# Mutating an antibody Fv against UniProt Q0ATU2

Target, UniProt protein Q0ATU2: MLDKKARIRTSREYRNVFEKGKRLSGRFLIIYYVENALDNNRFGFITNKKIGMAVIRNRIKRQLRAIVREYQGQVKNKHDIVLVARAGIGKSSFEGMEKDYIAIMKKAGLFARNANKID

Starting Fv, with heavy (H:) and light (L:) chains each numbered sequentially: VH: EVQLVESGGGLVQPGGSLRLSCAASGFTVSDNYMNWVRQAPGKGLEWVSIIYRRGSTDYASWAKGRFTISRDNSKNTLYLQMNSLRAEDTAVYYCAREYGSWEYYFDLWGQGTLVTVSS VL: AYDMTQSPSTLSASVGDRVTITCQASQSIDSWLAWYQQKPGKAPKLLIHKASSLESGVPSRFKGSGSGTEFTLTISSLQPDDFATYYCQQYDSYSGEAYTFGGGTKVEIK

Predicted complex (target, then binder):
């Protein structure tokens, strides 16, 4: 479970990332990310109705939160990062989502050099 | 020495089944993302399926429901079960190791095994 | 969709020639591109990843370059061992398919 300080909570916080942040697309995910003025990272998660019913969307959000929690210690600090699930994510396995997250975070340069869990 | 060796190809009638094997040496299959890639005669390369480190699987849309990737970690061997075979499945089938956890290219290939689907 | 177009499809050359093969992506893939060599009856062999990074054990006469939508593989002085088919592969994964390969370029002896 991500700590409350590590969550993007308000519409204004989300809007800031979308408007000022950089955008990178992967196979199942899109990330938006921007430097923040805090000493920590914050994460947000978006699943829209194209993904499926609320039960499916909530499952995907839980899976993405688990992935982020697993790797959060390897993320460079001072970033707000929003993960947007793409419509095809429901066809992916959990490990497929995890692989995509690692790939897109590395492409964005958001992982610290020599991260232990990333080959 | 690090290598992959496929076997189990042959001639089969439409609607038939085959199981391909890929024996790995010099590295542990379950520590890597392992893939099947095929090449129809005179044609290019086409991804078939992946098995992830913890055993989850994903498939090309045309393979899902007919093909099953699996592995036996005690034998360090990857498998592809192919059912309901069609003429368009005629190809050389390669197993391939994916480089690292975040890149989607293949640093190690087997020699391939030919599957011919013909009446 | 990420279409990969290789050109030429076939190229005839002599030993010692400088050979250039082009791969074009339908959309930008930044530098997420690999090159493979495949000899008849053999598996593909990785030559280059991330557009220009040469794999260990690959001769220095192979050079990859490009970014965005246009990429080249250059063999500075063709050797007898280099007659093969070459494939590019994008691994940006924006298309929803895990892996997209080019159609190949066959390099033949003149």
């Amino acid at each position: 479970m991500l700590d409350k300080k590590a969550r993007i909570r308000t519409s204004r916080e989300y809007r800031n990332v979308f408007e000022k942040g950089k955008r990178l697309s992967g196979r199942f995910l899109i990330i938006y990310y921007v430097e923040n003025a805090l000493d920590n990272n914050r994460f947000g998660f978006i699943t829209n109705k194209k993904i499926g019913m609320a039960v499916i969307r909530n499952r995907i959000k839980r899976q993405l939160r688990a992935i982020v929690r697993e790797y959060q210690g390897q993320v460079k600090n001072k970033h707000d990062i929003v993960l947007v699930a793409r419509a095809g994510i429901g066809k992916s396995s959990f490990e497929g989502m995890e692989k995509d997250y690692i790939a897109i975070m590395k492409k964005a340069g958001l992982f610290a050099r020599n991260a232990n869990k990333i080959d | 020495e690090v290598q992959l060796v496929e076997s189990g190809g042959g001639l089969v009638q439409p609607g038939g089944s085959l199981r391909l094997s890929c024996a790995a040496s010099g590295f542990t299959v379950s520590d890597n993302y392992m893939n099947w890639v095929r090449q129809a005669p005179g044609k290019g390369l086409e991804w078939v399926s992946i098995i992830y480190r913890r055993g989850s699987t994903d498939y090309a849309s045309w393979a899902k429901g007919r093909f099953t990737i699996s592995r036996d970690n005690s034998k360090n061997t990857l498998y592809l079960q192919m059912n309901s075979l069609r003429a368009e499945d005629t190809a050389v089938y390669y197993c391939a190791r994916e480089y690292g956890s975040w890149e989607y290219y293949f640093d190690l290939w087997g020699q391939g095994t030919l599957v011919t689907v013909s009446s | 969709a990420y279409d990969m177009t290789q050109s030429p499809s076939t190229l005839s050359a002599s030993v010692g020639d400088r050979v250039t093969i082009t791969c074009q992506a339908s959309q930008s893939i930044d530098s997420w591109l690999a090159w493979y060599q495949q000899k008849p009856g053999k598996a593909p062999k990785l030559l280059i990843h991330k557009a220009s990074s040469l794999e260990s054990g690959v001769p220095s006469r192979f050079k990859g370059s490009g970014s965005g939508t246009e990429f080249t593989l250059t063999i500075s002085s063709l050797q007898p061992d280099d007659f093969a088919t070459y494939y590019c592969q994008q691994y940006d994964s924006y298309s929803g398919e895990a892996y997209t390969f080019g159609g190949g370029t066959k390099v033949e002896i003149k």

All structures and binding outcomes here are predicted by computation rather than measured.

## H:serine 101 to asparagine, H:leucine 108 to tyrosine

Problem: In the starting design, the first reference, H:Ser101 hydrogen-bonds to the backbone of target Asp119, while H:Leu108 makes no stable contact. What do asparagine and tyrosine do?

Solution: The predicted effect is probably negative, so the reference stays. H:Asn101 loses the bond and only grazes target Lys99, perhaps fitting less well than the smaller serine. H:Tyr108 stays unengaged.

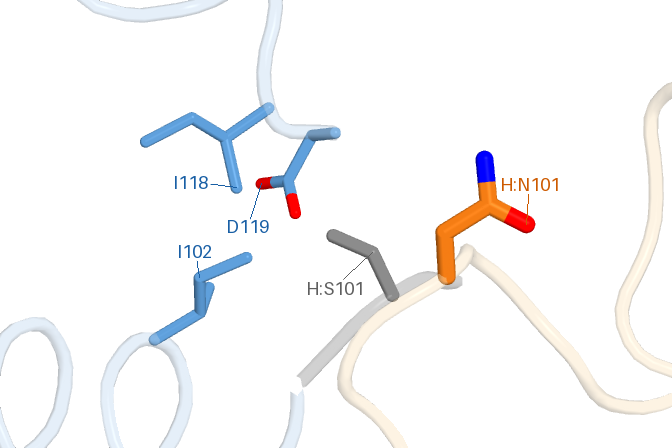
H:serine 101 to asparagine (old side chain gray, new orange), with target Ile102, Ile118 and Asp119 in blue. These views use one predicted model apiece and draw its polar contacts as dashes; the text goes by what most predictions agree on, which may be fewer bonds.

## H:glycine 100 to aspartate, H:leucine 108 to tyrosine

Problem: H:Gly100, in CDR-H3, brushes target Asp119. What if aspartate replaces it, again alongside H:Tyr108?

Solution: A far weaker binder is expected, and the variant is dropped. It cannot be placed reliably on the target, so contacts offer no explanation.

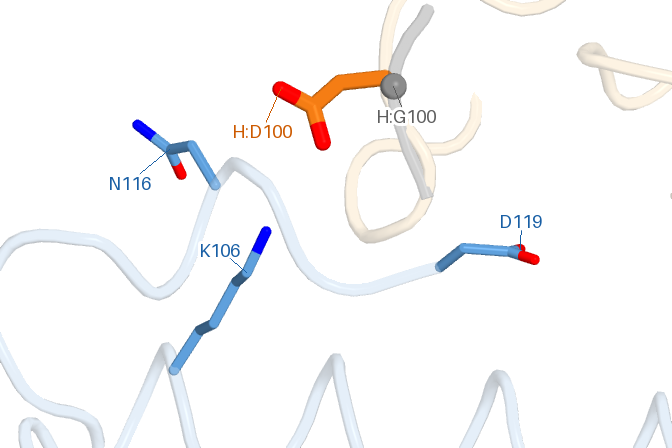
H:glycine 100 to aspartate, with target Lys106, Asn116 and Asp119.

## H:leucine 108 to tyrosine, L:tyrosine 94 to tryptophan

Problem: L:Tyr94, in CDR-L3, rests against target Ser25. How does tryptophan fare, paired with H:Tyr108?

Solution: Predicted binding is about level, and neither mutation is kept. L:Trp94 skims target Gly26, Arg27 and Arg86, while L:Ser93 leaves target Arg27. The larger ring apparently finds no snug site.

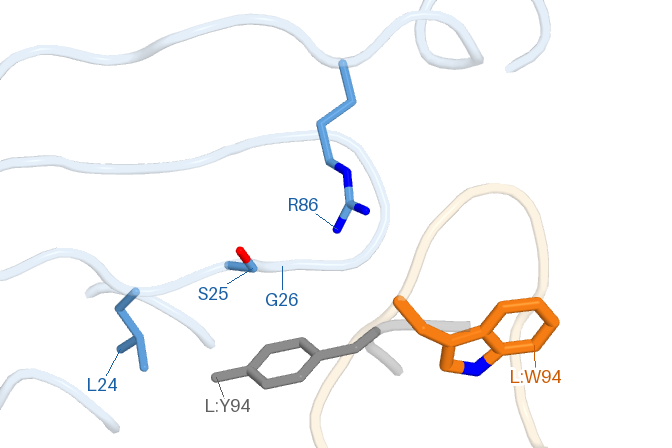
L:tyrosine 94 to tryptophan, with target Leu24, Ser25, Gly26 and Arg86.

## H:glutamate 103 to tryptophan, L:tyrosine 91 to tryptophan, L:serine 93 to glutamate

Problem: H:Glu103 and L:Tyr91 graze target Lys99 and Lys107 respectively, and L:Ser93 lies against target Arg27. What follows from two tryptophans and a glutamate?

Solution: This variant is expected to be a far stronger binder and becomes the reference. The pose shifts, setting H:Trp103 against target Lys99 and Ile102, and L:Trp91 against target Gly26 and Arg27. L:Glu93 forms a salt bridge with target Arg86 and hydrogen-bonds to the backbone of target Ala87 and Gly88.

Elsewhere, H:Tyr104 gains target Arg27 and Asp100, while H:Asp58 loses its bonds to target Ser93. Broader packing and charge pairing plausibly both help, but no mutation is tested alone.

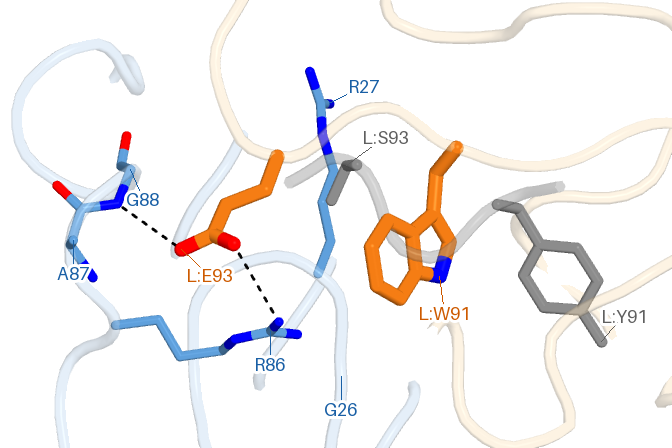
L:serine 93 to glutamate and L:tyrosine 91 to tryptophan, with target Gly26, Arg27 and Arg86 to Gly88, the old binder overlaid on the new pose.

## H:serine 61 to aspartate, L:lysine 50 to aspartate

Problem: Neither framework H:Ser61 nor L:Lys50, in CDR-L2, steadily touches the target. Do aspartates change anything?

Solution: The predicted effect is neutral, and the reference stands. L:Asp50 pairs with target Lys107, while H:Asp61 finds no partner. The salt bridge may only repay the cost of shedding water.

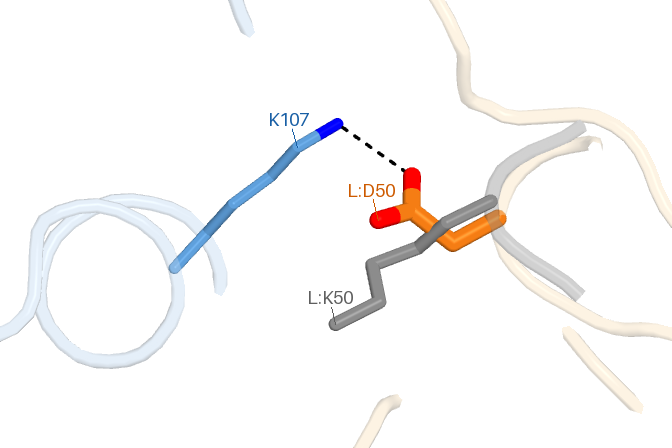
L:lysine 50 to aspartate, with target Lys107.

## L:glutamate 97 to aspartate

Problem: L:Glu97, in CDR-L3, has no lasting target contact. What does shortening it do?

Solution: Little change in binding is predicted, so glutamate stays. L:Asp97 keeps the charge and also lacks a partner, which likely explains the tie.

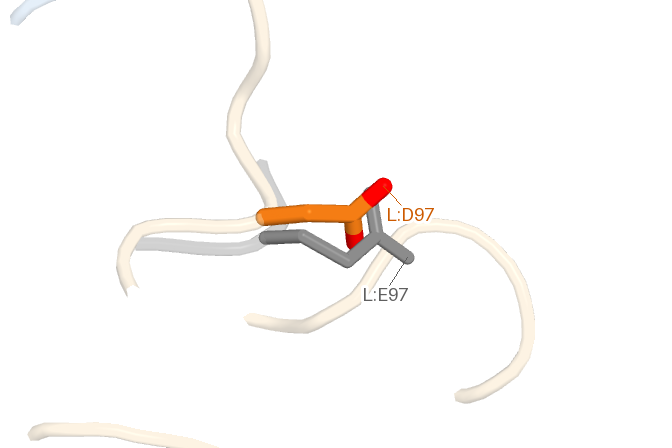
L:glutamate 97 to aspartate, with no target residue close enough to draw.

## H:arginine 54 to histidine, H:glutamate 98 to leucine

Problem: H:Arg54 forms salt bridges with target Glu70 and Glu98 and contacts target Glu95. H:Glu98 pairs with target Lys99. How do histidine and leucine compare?

Solution: The predicted effect is strongly negative, and both are discarded. No dependable pose emerges. Lost charge pairing is a likely cause, though each mutation's share is unknown.

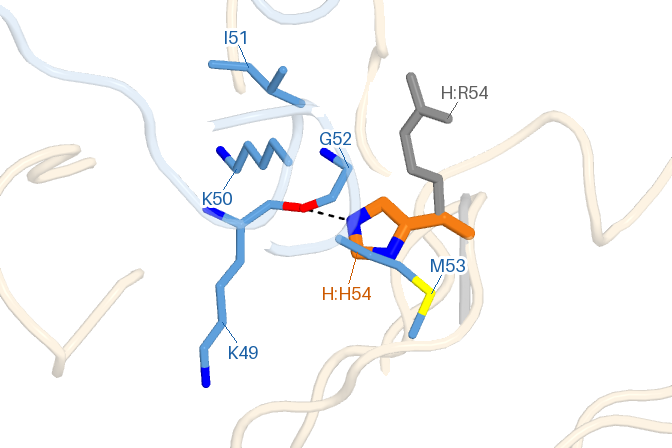
H:arginine 54 to histidine, with target Lys49 to Met53, the old binder overlaid on the new pose.

## H:aspartate 58 to glutamate

Problem: H:Asp58, in CDR-H2, has no steady target partner in the reference. What does lengthening it do?

Solution: A stronger binder is expected, making this the new reference. H:Glu58 forms a salt bridge with target Arg27, probably because the extra methylene brings its charge within reach.

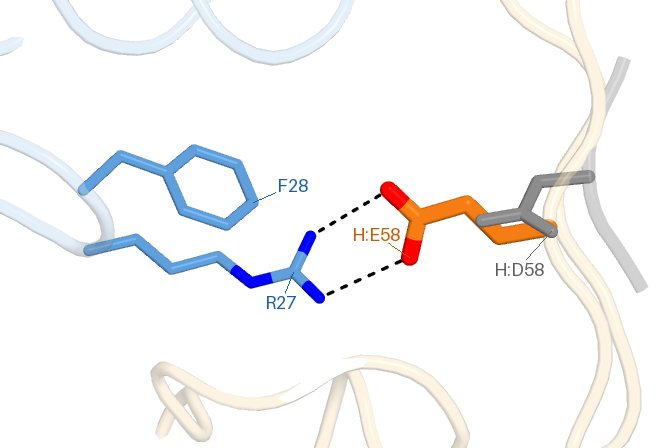
H:aspartate 58 to glutamate, with target Arg27 and Phe28.

## L:lysine 50 to aspartate, L:tyrosine 94 to phenylalanine

Problem: L:Lys50 remains unengaged, while L:Tyr94 now covers target Ala87 and Gly88. What happens with aspartate and phenylalanine?

Solution: Binding is predicted to stay much the same, and neither is adopted. L:Asp50 again pairs with target Lys107. L:Phe94 preserves the packing, suggesting that the hydroxyl matters little.

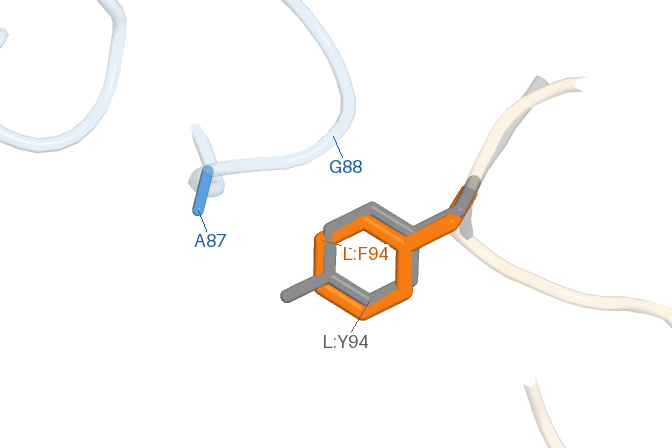
L:tyrosine 94 to phenylalanine, with target Ala87 and Gly88.

## L:glutamate 93 to arginine

Problem: L:Glu93 holds target Arg86 and the adjoining backbone. What does reversing its charge do?

Solution: The variant is expected to be a far weaker binder, so glutamate remains. L:Arg93 hydrogen-bonds to target Ser25 but puts positive charge near target Arg86, and H:Trp103 loses its packing. Repulsion replacing a salt bridge is the likely reason.

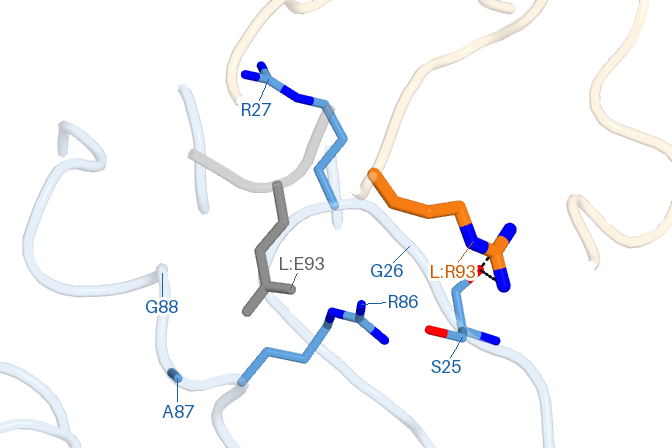
L:glutamate 93 to arginine, with target Ser25 to Arg27 and Arg86 to Gly88.

## H:serine 61 to aspartate, H:glycine 100 to serine

Problem: H:Ser61 lacks stable contacts, and H:Gly100 now brushes target Lys106. How do aspartate and serine fare?

Solution: Their predicted effect is negative, leaving the reference in place. H:Asp61 pairs with target Lys91. H:Ser100 still brushes target Lys106, but H:Trp102 stops packing there. The loop may need glycine's flexibility, although the serine is not tested alone.

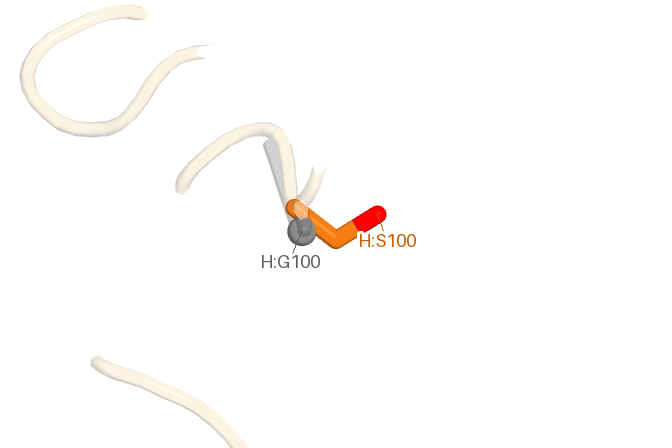
H:glycine 100 to serine, with no target residue near enough to show.

## H:tyrosine 99 to glycine, H:leucine 108 to tyrosine

Problem: Neither H:Tyr99 nor H:Leu108, both in CDR-H3, consistently meets the target. What do glycine and tyrosine bring?

Solution: The predicted effect is slightly positive, and both join the reference. Neither engages the target, though H:Tyr52 gains a hydrogen bond to target Arg27. Any benefit is presumably indirect, perhaps through loop shape.

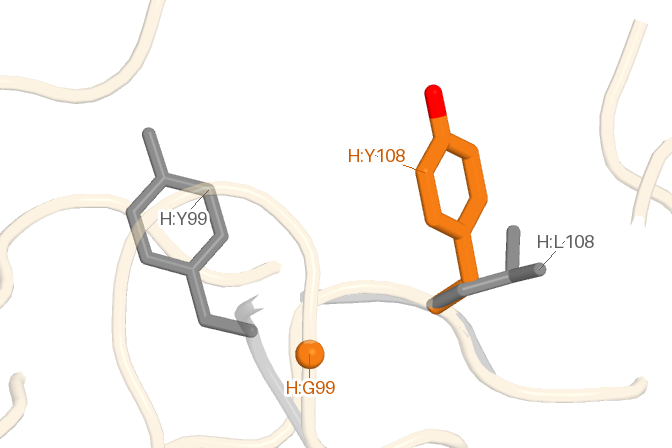
H:tyrosine 99 to glycine and H:leucine 108 to tyrosine, with no target residue within drawing range.

## H:serine 61 to aspartate, H:tryptophan 103 to glutamate, L:glutamate 93 to serine

Problem: H:Ser61 is unengaged, H:Trp103 rests on target Lys99 and Ile102, and L:Glu93 grips target Arg86 to Gly88. What if all three change?

Solution: A weaker binder is predicted, and the reference holds. H:Asp61 has no partner, H:Glu103 pairs with target Lys106 but leaves target Ile102, and L:Ser93 returns to target Arg27. The new salt bridge seemingly cannot replace the lost aromatic packing and polar bonds.

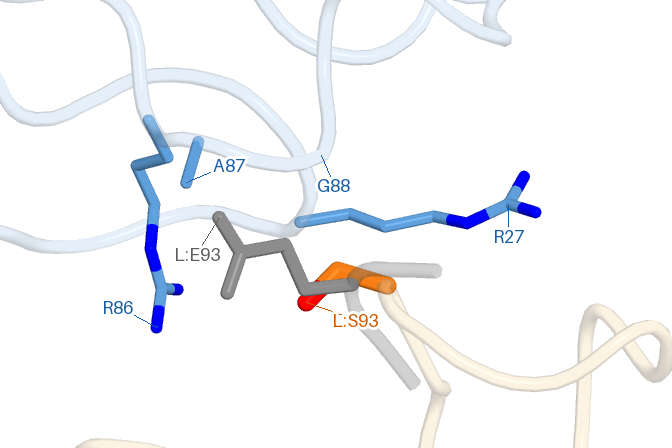
L:glutamate 93 to serine, with target Arg27 and Arg86 to Gly88.

## L:alanine 98 to tyrosine

Problem: L:Ala98, in CDR-L3, only just reaches target Arg27. What does a large polar ring do?

Solution: Expected binding hardly moves, so alanine stays. L:Tyr98 hydrogen-bonds to target Arg27 and Lys99, but H:Tyr52 and H:Glu58 lose their bonds to that arginine. The gains and losses appear to cancel.

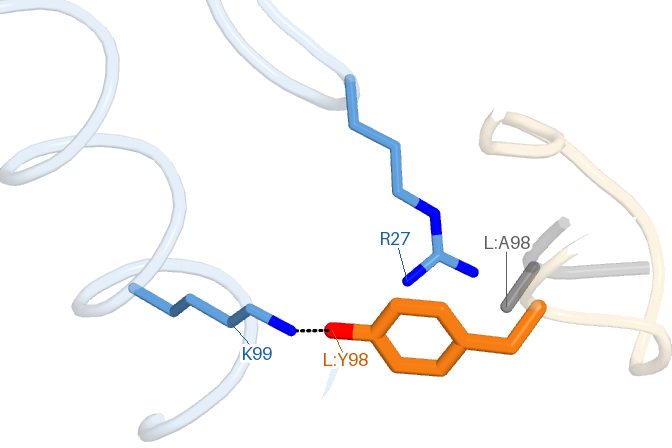
L:alanine 98 to tyrosine, with target Arg27 and Lys99.

## The final design and what the target wants

The best design carries H:Glu58, H:Gly99, H:Trp103, H:Tyr108, L:Trp91 and L:Glu93, and is expected to be a far stronger binder than the start.

Final sequence: VH: EVQLVESGGGLVQPGGSLRLSCAASGFTVSDNYMNWVRQAPGKGLEWVSIIYRRGSTEYASWAKGRFTISRDNSKNTLYLQMNSLRAEDTAVYYCAREGGSWWYYFDYWGQGTLVTVSS VL: AYDMTQSPSTLSASVGDRVTITCQASQSIDSWLAWYQQKPGKAPKLLIHKASSLESGVPSRFKGSGSGTEFTLTISSLQPDDFATYYCQQWDEYSGEAYTFGGGTKVEIK

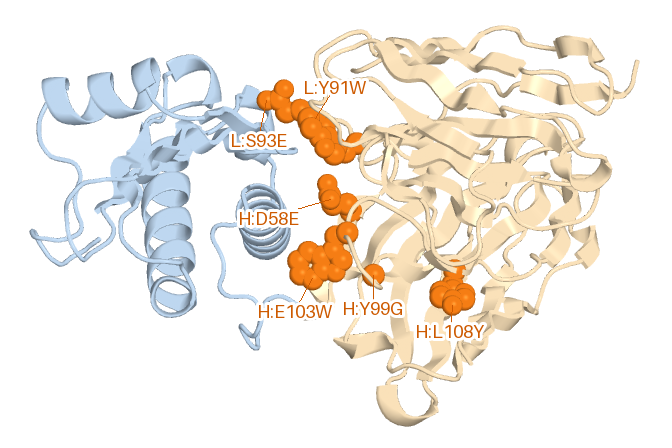
The final complex, with the target pale blue, the binder pale orange and the mutated side chains as orange spheres.

The predictions favor acids that reach the target's basic residues: L:Glu93 for Arg86 and its neighboring backbone, H:Glu58 for Arg27, and H:Glu98 for Lys99. Positive H:Arg54 suits the acidic patch at target Glu95 and Glu98.

They also favor large aromatics, with H:Trp102, H:Trp103 and H:Tyr104 along the target helix from Lys99 to Lys107, and L:Trp91 on the target loop at Gly26 and Arg27.

They argue against positive charge at H:Trp103's partner mutation site, L:93, against replacing H:Arg54 and H:Glu98 together and, less certainly, against enlarging H:Gly100. Extra contacts bring no assured gain, especially when they displace existing partners of target Arg27.